Side-chain swaps in an antibody Fv modelled against a CDGSH iron-sulfur domain-containing protein

Target sequence: MSYPKIAQKSPYMISMKEGEKKAWCSCGASSTQPFCDGSHSRENTGMKPVIFKCQIAEEIFLCGCKQTKSPPYCDGTHKSL

Starting Fv: VH: QVQLVQSGAEVKKPGSSVKVSCKASGGSFRGLAISWVRQAPGQGLEWMGWIIPFFDMANYAQKFQGRVIITADESSNTAYMELNSLKSEDTAVYYCAKMPLRIRVLKEQPTSYALDIWGQGTMVTVSS VL: DIVLTQTPLSLPVSLGDQASISCRSSQSIDEKKSPTYLHWYLQKPGQSPKLLIYKISNRYSGVPDRFSGSGSGTDFTLKISRVEAEDLGVYFCSQTPPGYRFTFGAGTKLELK

Here is the predicted structure of the unmutated complex.
Amino acid sequence: MSYPKIAQKSPYMISMKEGEKKAWCSCGASSTQPFCDGSHSRENTGMKPVIFKCQIAEEIFLCGCKQTKSPPYCDGTHKSL
Amino acid sequence: QVQLVQSGAEVKKPGSSVKVSCKASGGSFRGLAISWVRQAPGQGLEWMGWIIPFFDMANYAQKFQGRVIITADESSNTAYMELNSLKSEDTAVYYCAKMPLRIRVLKEQPTSYALDIWGQGTMVTVSS
Amino acid sequence: DIVLTQTPLSLPVSLGDQASISCRSSQSIDEKKSPTYLHWYLQKPGQSPKLLIYKISNRYSGVPDRFSGSGSGTDFTLKISRVEAEDLGVYFCSQTPPGYRFTFGAGTKLELK
Repeated sequence: MSYPKIAQKSPYMISMKEGEKKAWCSCGASSTQPFCDGSHSRENTGMKPVIFKCQIAEEIFLCGCKQTKSPPYCDGTHKSL
Repeated sequence: QVQLVQSGAEVKKPGSSVKVSCKASGGSFRGLAISWVRQAPGQGLEWMGWIIPFFDMANYAQKFQGRVIITADESSNTAYMELNSLKSEDTAVYYCAKMPLRIRVLKEQPTSYALDIWGQGTMVTVSS
Repeated sequence: DIVLTQTPLSLPVSLGDQASISCRSSQSIDEKKSPTYLHWYLQKPGQSPKLLIYKISNRYSGVPDRFSGSGSGTDFTLKISRVEAEDLGVYFCSQTPPGYRFTFGAGTKLELK
């Protein structure tokens, strides 16, 4: 078992609504990337989703490679993979 | 203060391509989106696309999808816009313009969320 | 897609006049708690556009206080209290929608009578 899995080698650009909460998939196994669908439990990945919230409507860049050092946000790590 | 300096005017034949450069000076592209906007003679402004160099991520207006390629070279602080299959109606001044972004993993910077600094423009003339 | 409609397209003035330029969006761009990303640019003859007003009413650095912006919903206005020669040119309104896919009005040319 090799987790986290790379979901994609580029960030997900997400248009968040004000006050919206989302659960970022940390393991890469979700079928609804970049967001959690419960796969971390079903596949016993040992990884948990990262909950985050935006106060205002804004564009957020979430990690697709799942190897960011600043979860759930893209930090550019994908460019070296 | 970051300034944007563009490459010089070009005269092109229909069917050819043009690649315009946009170099940042007085700072880096880090934390910026760089947009390309064109203006045909006597006409208004038309957004073509942007690149966010930190993410190596580009986005294009639907009208230009498939004909425009926007890239950046972080080592030279230069963005590029390449427009392919040129037609006479592509005759225009091409501008680059910047927008500072709030990128969560980078140090916070103030932003208007507008195109706050523009390059001087590059005239591209497409004629037979 | 949101369309921005500017009126008038041409605005003849005398120096010292008050000028008013309208920008109307095809649908409301207001949010309750989030900023409204409606902006104004001036393009002087032979120059690139320069940012004047951002987020409806905020003057960009170096912009004189004779420029003011206002509005809400679908109706936005740029006012110049006393037109000076350096203010002549084309004024564009613009909106920064989700995905940063900028849109622009057609422009209003401020020119001498």

The site spanned target strand residues M13 and E58 to F61, loop residues P11 and Y73 to D75, and helical H78 and K79. All structures and outcomes here were computed, not measured. Numbering is sequential along each chain; binder residues are marked VH or VL, and unmarked residues belong to the target. Each step modified the template, the best design so far, and was compared with it.

Step 1 made the swaps VH I52E and VH M57R in CDR-H2, where both old residues packed on F61 and the methionine also on P11. The binder was predicted to bind far less tightly. No reliable pose emerged, probably because charged groups suit this nonpolar patch poorly.

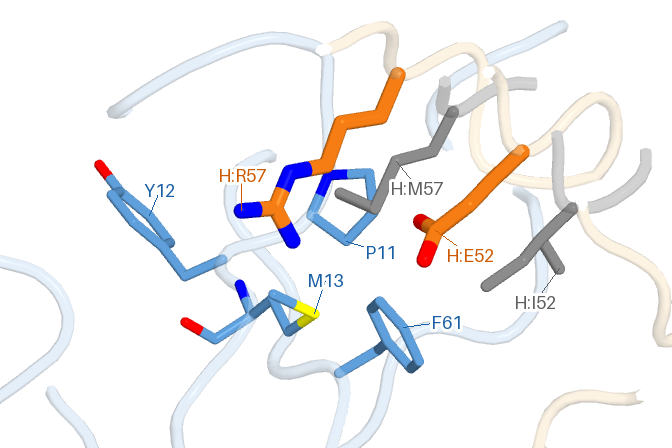
VH I52E and VH M57R near P11, Y12, M13 and F61, with old side chains in gray, new ones in orange and target residues in blue. Each close-up shows one of several predicted models, with close polar atoms joined by dashes; some don't hold up in repeat predictions, and the text doesn't count them.

Step 2 combined VH D56T, at a residue lying against K79, with VH M57W, at the methionine on P11 and F61. The predicted effect on binding was about null, and neither swap was kept. Threonine still met K79, while tryptophan added S10 and M13. The patch apparently had room for a large ring, although the wider contact brought no net gain.

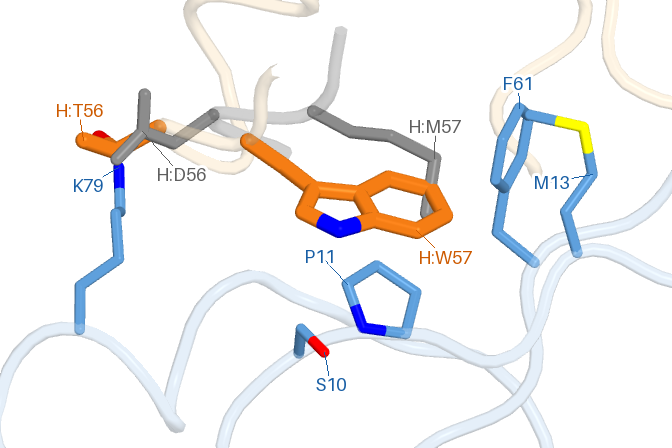
VH M57W and VH D56T with S10, P11, M13, F61 and K79.

Step 3 introduced VH P53E and VH R102K, replacing a proline that grazed K79 and an arginine that grazed I56 and E58. Modelled binding stayed roughly level, so the template stood. Glutamate formed a salt bridge and a backbone hydrogen bond with K79, and lysine paired with E58. VH R104 lost its hydrogen bond to Y73, possibly offsetting these gains.

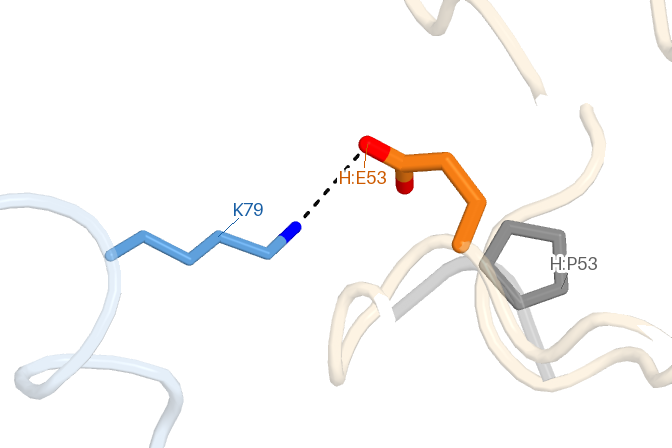
VH P53E beside K79.

Step 4 paired VH W50F with VH F54E. The tryptophan had rested on M13; the phenylalanine had packed on D75 and made a backbone hydrogen bond to K79. According to the model, the pair decreased binding. The M13 contact and backbone bond survived, but both VH 54 and VH V105 left D75. Repulsion between glutamate and that aspartate was a plausible cause.

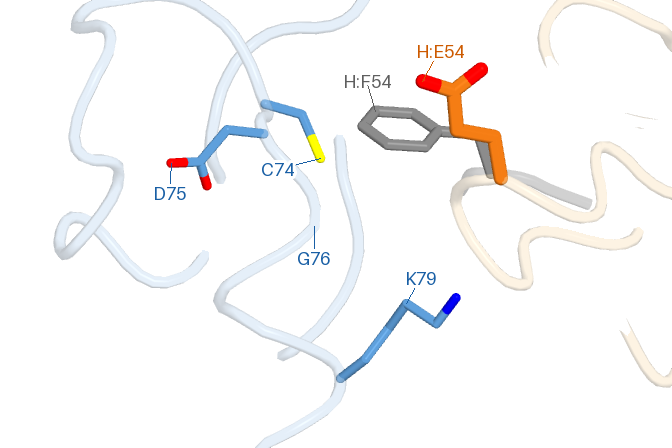
VH F54E with C74, D75, G76 and K79.

Step 5 tested VH M57F, again at the methionine on P11 and F61, with VL P35Y, at a CDR-L1 proline lacking steady contact. Predicted affinity was higher, and this variant became the template. Phenylalanine added S10 to the earlier contacts. Tyrosine packed on S15, A57, E58 and E59 and hydrogen-bonded to S15 and E59, while VL K33 left E18. A ring bearing a hydroxyl seemed well matched to this polar surface, though either swap could have supplied the gain.

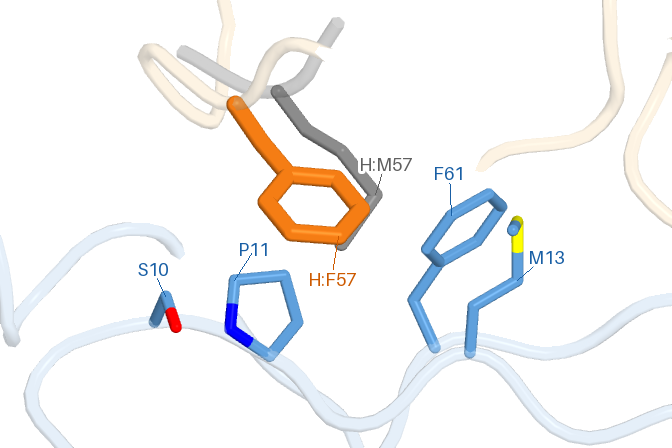
VH M57F with S10, P11, M13 and F61.

Step 6 made VH F55R and VL S34Q. The phenylalanine had packed on P11, F61 and C74, with a backbone hydrogen bond to H78; the serine only brushed A57. In the prediction, the variant performed far worse than the template. It could not be placed with confidence, most likely because a charge had replaced a ring amid nonpolar residues.

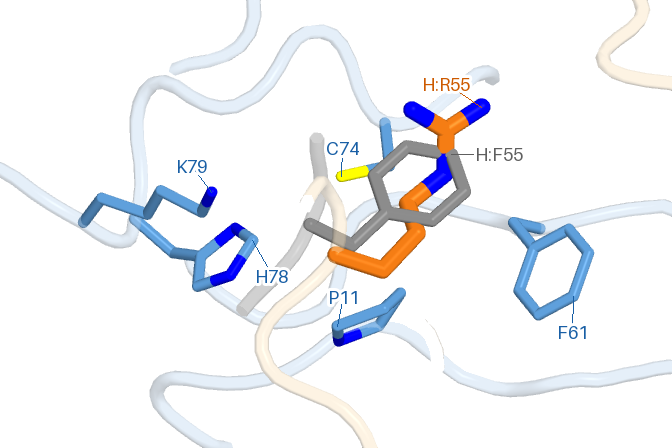
VH F55R with P11, F61, C74, H78 and K79.

Step 7 introduced VH R104T and VH V105R in CDR-H3. The arginine had formed a salt bridge with E58 and both packed on and hydrogen-bonded to Y73; the valine lay on D75. The binder was expected to bind much less tightly. Threonine made no steady contact, and the new arginine took over the E58 and Y73 interactions instead of meeting D75. Making those contacts from the neighbouring position may have required a less favorable pose.

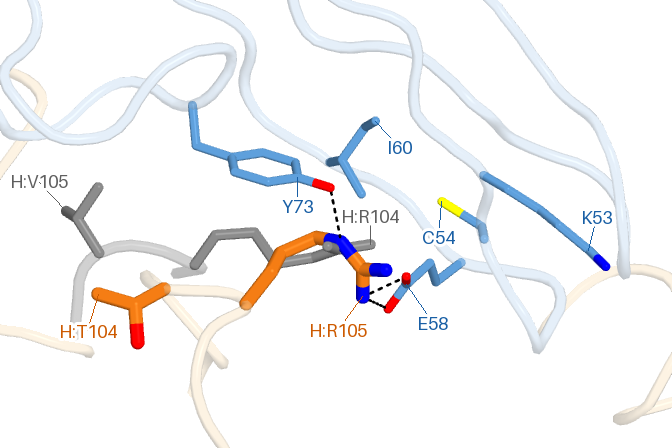
VH V105R and VH R104T with C54, E58, I60 and Y73, the old binder laid onto the new pose.

Step 8 combined VH L32N, at a CDR-H1 residue without steady contact, and VL Y100I, at a CDR-L3 tyrosine then packed on E59 and F61. The computed effect on binding was favorable, and both swaps entered the template. Asparagine stayed off the target and isoleucine touched only E59. VH F57 gained M13 and VH Y113 hydrogen-bonded to the E59 backbone, although VL Y35 lost its packing on S15. The smaller side chain at VL 100 may have let its neighbours settle, but the swaps were not separated.

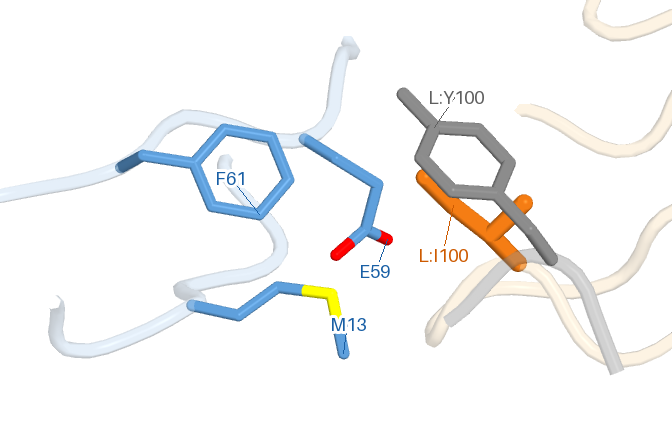
VL Y100I with M13, E59 and F61.

Step 9 paired VH R30S, at a residue with no stable contact, and VL P98E, at a proline just touching S15 and E59. Predicted binding remained about level, and the template was retained. Glutamate hydrogen-bonded to S15 and packed on E59, but VL G99 and VL I100 lost their E59 contacts, and the VH Y113 bond moved off that residue's backbone. Gains and losses seemed to cancel.

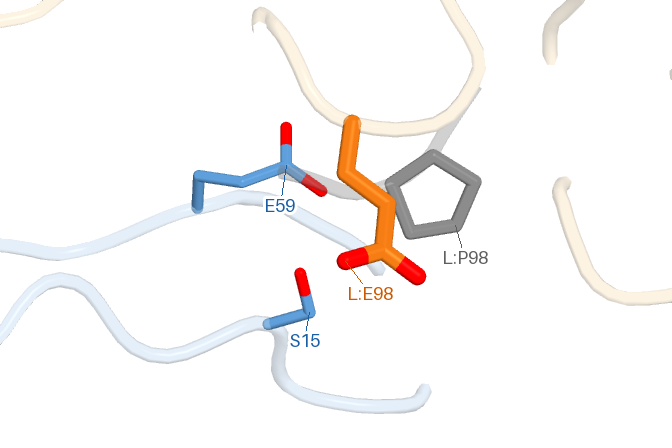
VL P98E with S15 and E59.

Step 10 tried VH R30S with VL P97A; neither old residue engaged the target steadily. The model indicated decreased binding. The new residues were equally uninvolved, so contacts did not explain the result. Because VH R30S had been tolerated in step 9, lost proline rigidity in CDR-L3 was the likelier cause.

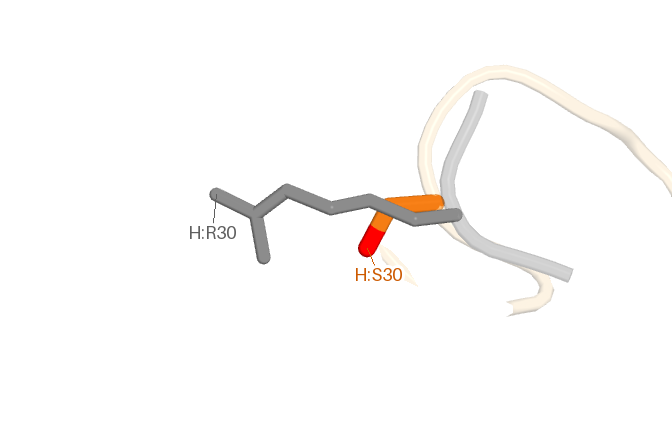
VH R30S, with no target residue close enough to be drawn.

Step 11 made VH L101K, at a leucine packed on F61, and VL P98D, at the proline bordering S15 and E59. Affinity was predicted to be lower. Lysine kept F61 and formed a salt bridge with E59, while aspartate made no lasting contact. VH Y113 and VL Y35 both lost their hydrogen bonds to E59, suggesting that the new ion pair did not repay the disrupted network.

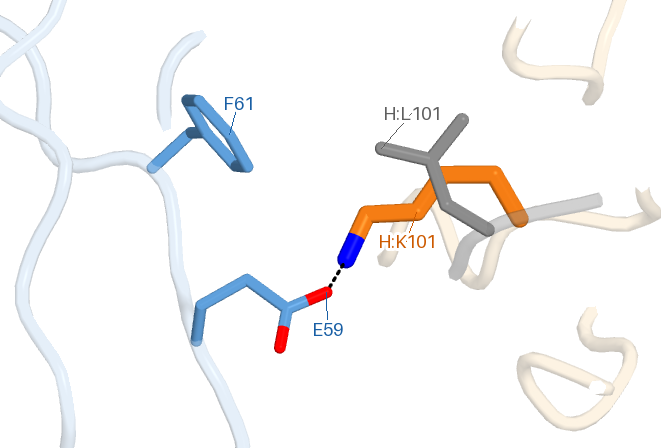
VH L101K with E59 and F61.

Step 12 reversed step 5 through VH F57M and VL Y35P. The phenylalanine had covered P11, M13 and F61; the tyrosine had lain along A57 to E59, hydrogen-bonding to E59. The variant fared far worse than the template in the model. Methionine missed M13, proline scarcely reached A57, and VH L101 left F61. This supported the value of the two rings as a pair without ranking them.

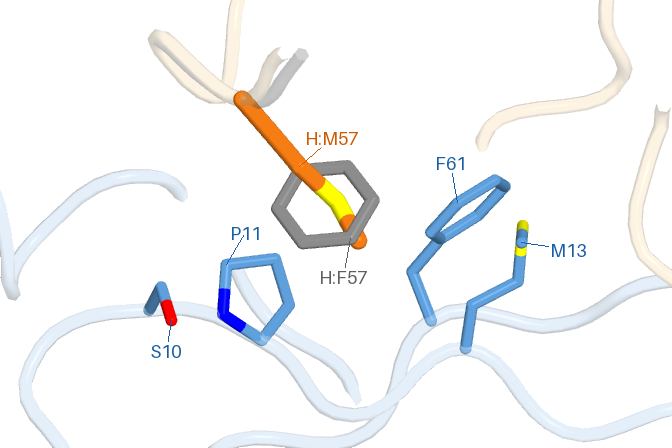
VH F57M with S10, P11, M13 and F61.

Step 13 introduced VH I52F, at the isoleucine on F61, and VH Y113N, at the tyrosine that packed on E59 and hydrogen-bonded to its backbone. The binder was predicted to hold the target far less tightly. Phenylalanine still met F61, but VH L101 no longer did; asparagine lost E59, and VL Y35 lost its hydrogen bond there. Crowding at F61 and the shorter reach of asparagine could both have contributed.

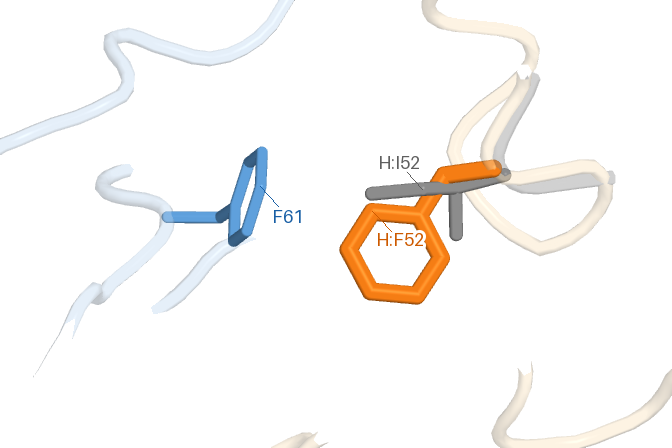
VH I52F beside F61.

Step 14 combined VH R102L and VL S34N. The arginine by then formed a salt bridge with E58, and the serine skimmed A57. The predicted effect was unfavorable. Leucine hardly touched E58 and asparagine made no steady contact, although VL I100 gained F61. Loss of the charge pair was the simplest explanation, consistent with the tolerance of lysine in step 3.

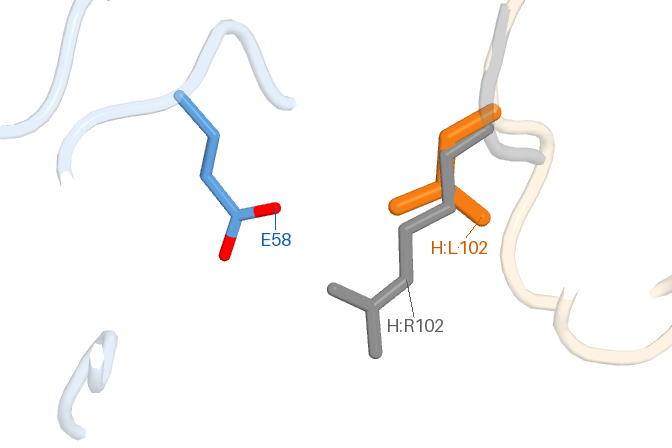
VH R102L beside E58.

Step 15 paired VH F55I, at the ring contacting P11, F61, C74 and H78, with VH R102P, at the arginine paired with E58. Computed binding dropped. Isoleucine kept every partner except P11, while proline only grazed E58 and E59. VH L101 left F61, though VH W50 reached it and VH V105 reached S70. The missing salt bridge and reduced nonpolar cover probably outweighed these additions.

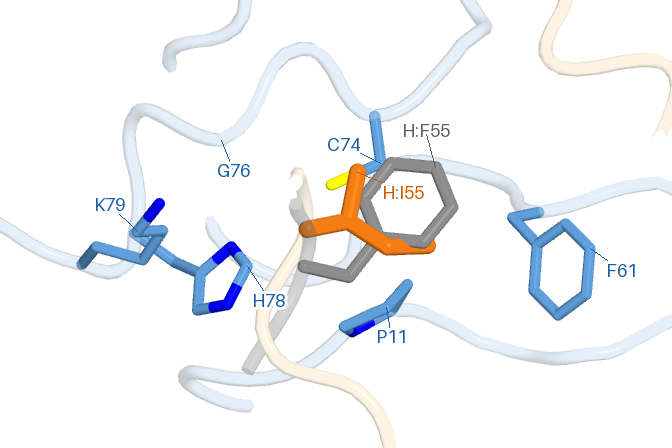
VH F55I with P11, F61, C74, H78 and K79.

Step 16 made VH F54Y, at the ring contacting D75 and K79, and VH R104D, at the arginine engaging E58 and Y73. According to the model, binding decreased sharply. Tyrosine preserved both contacts, whereas aspartate held neither, and VH V105 shifted from D75 to Y73. Removal of the arginine was the probable cause, perhaps compounded by placing an acid near E58.

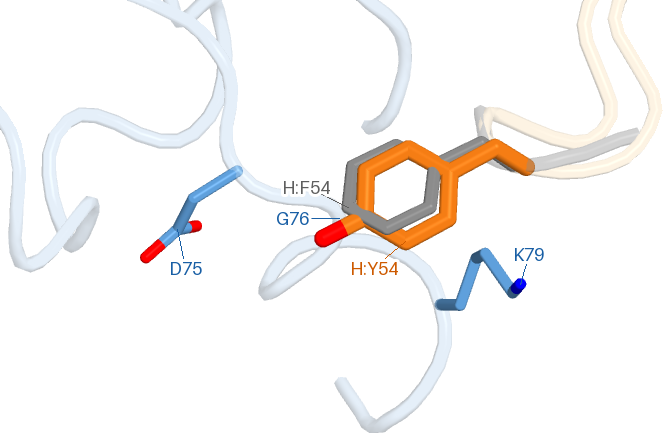
VH F54Y with D75, G76 and K79.

Step 17 tested VH I52H and VH Y113F, replacing the isoleucine on F61 and the tyrosine bonded to the E59 backbone. Predicted affinity was much lower. Histidine lost F61, and phenylalanine packed on E59 without a hydrogen bond. VL Y37 gained packing and a hydrogen bond at E59, but VL G99 lost its own bond there. Both the aliphatic contact and the hydroxyl may have mattered.

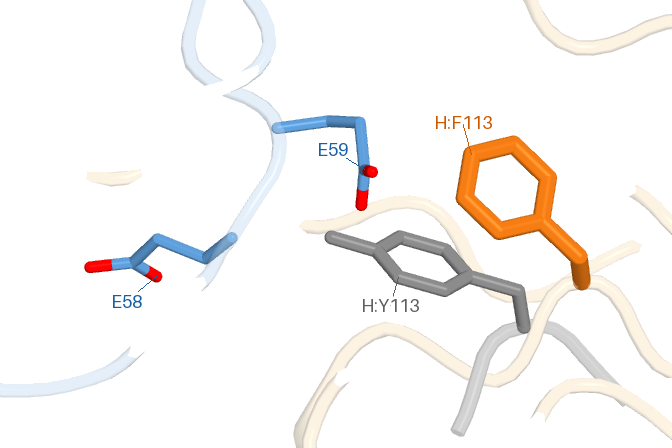
VH Y113F with E58 and E59.

Step 18 introduced VH F57V, at the ring on P11, M13 and F61, and VL P98Y, at the proline near S15 and E59. The modelled variant performed far worse than the template. Valine reached only P11, and the new tyrosine found no steady partner. VL Y35 gained contacts with S15, M16 and K17, but both it and VH Y113 lost their hydrogen bonds to E59. Valine was probably too short, and the CDR-L3 change may have disturbed the E59 network.

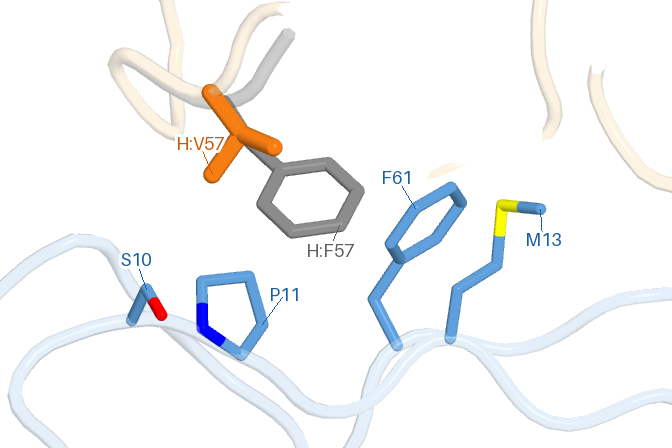
VH F57V with S10, P11, M13 and F61.

The best design was the template from step 8, carrying VH L32N, VH M57F, VL P35Y and VL Y100I. It was predicted to bind far better than the starting Fv, with moderate confidence in the modelled interface.

Final Fv: VH: QVQLVQSGAEVKKPGSSVKVSCKASGGSFRGNAISWVRQAPGQGLEWMGWIIPFFDFANYAQKFQGRVIITADESSNTAYMELNSLKSEDTAVYYCAKMPLRIRVLKEQPTSYALDIWGQGTMVTVSS VL: DIVLTQTPLSLPVSLGDQASISCRSSQSIDEKKSYTYLHWYLQKPGQSPKLLIYKISNRYSGVPDRFSGSGSGTDFTLKISRVEAEDLGVYFCSQTPPGIRFTFGAGTKLELK

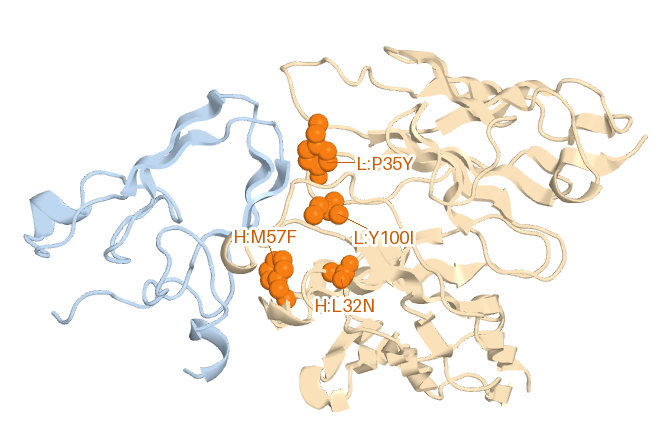
The whole final complex, with the target in pale blue, the binder in pale orange and side chains that differ from the start as orange spheres.

Although paired swaps left individual contributions uncertain, the predictions favored nonpolar cover over P11, M13, F61 and C74: phenylalanines at VH 55 and VH 57, supported by VH W50, VH I52 and VH L101. On the acidic strand, they favored positive side chains at VH 102 and VH 104 for E58, the latter an arginine that also engaged Y73. At E59 they favored hydrogen bonds from tyrosines at VL 35 and VH 113 and from the VL G99 backbone, with isoleucine alongside at VL 100. A ring at VH 54 suited D75, while the CDR-H2 backbone and VH E74 held the helix at H78 and K79. The predictions argued against charges on the nonpolar patch, small residues at VH 57, acids facing D75 or E58, moving the VH 104 arginine, and new contacts gained at the expense of the hydrogen bonds around E59.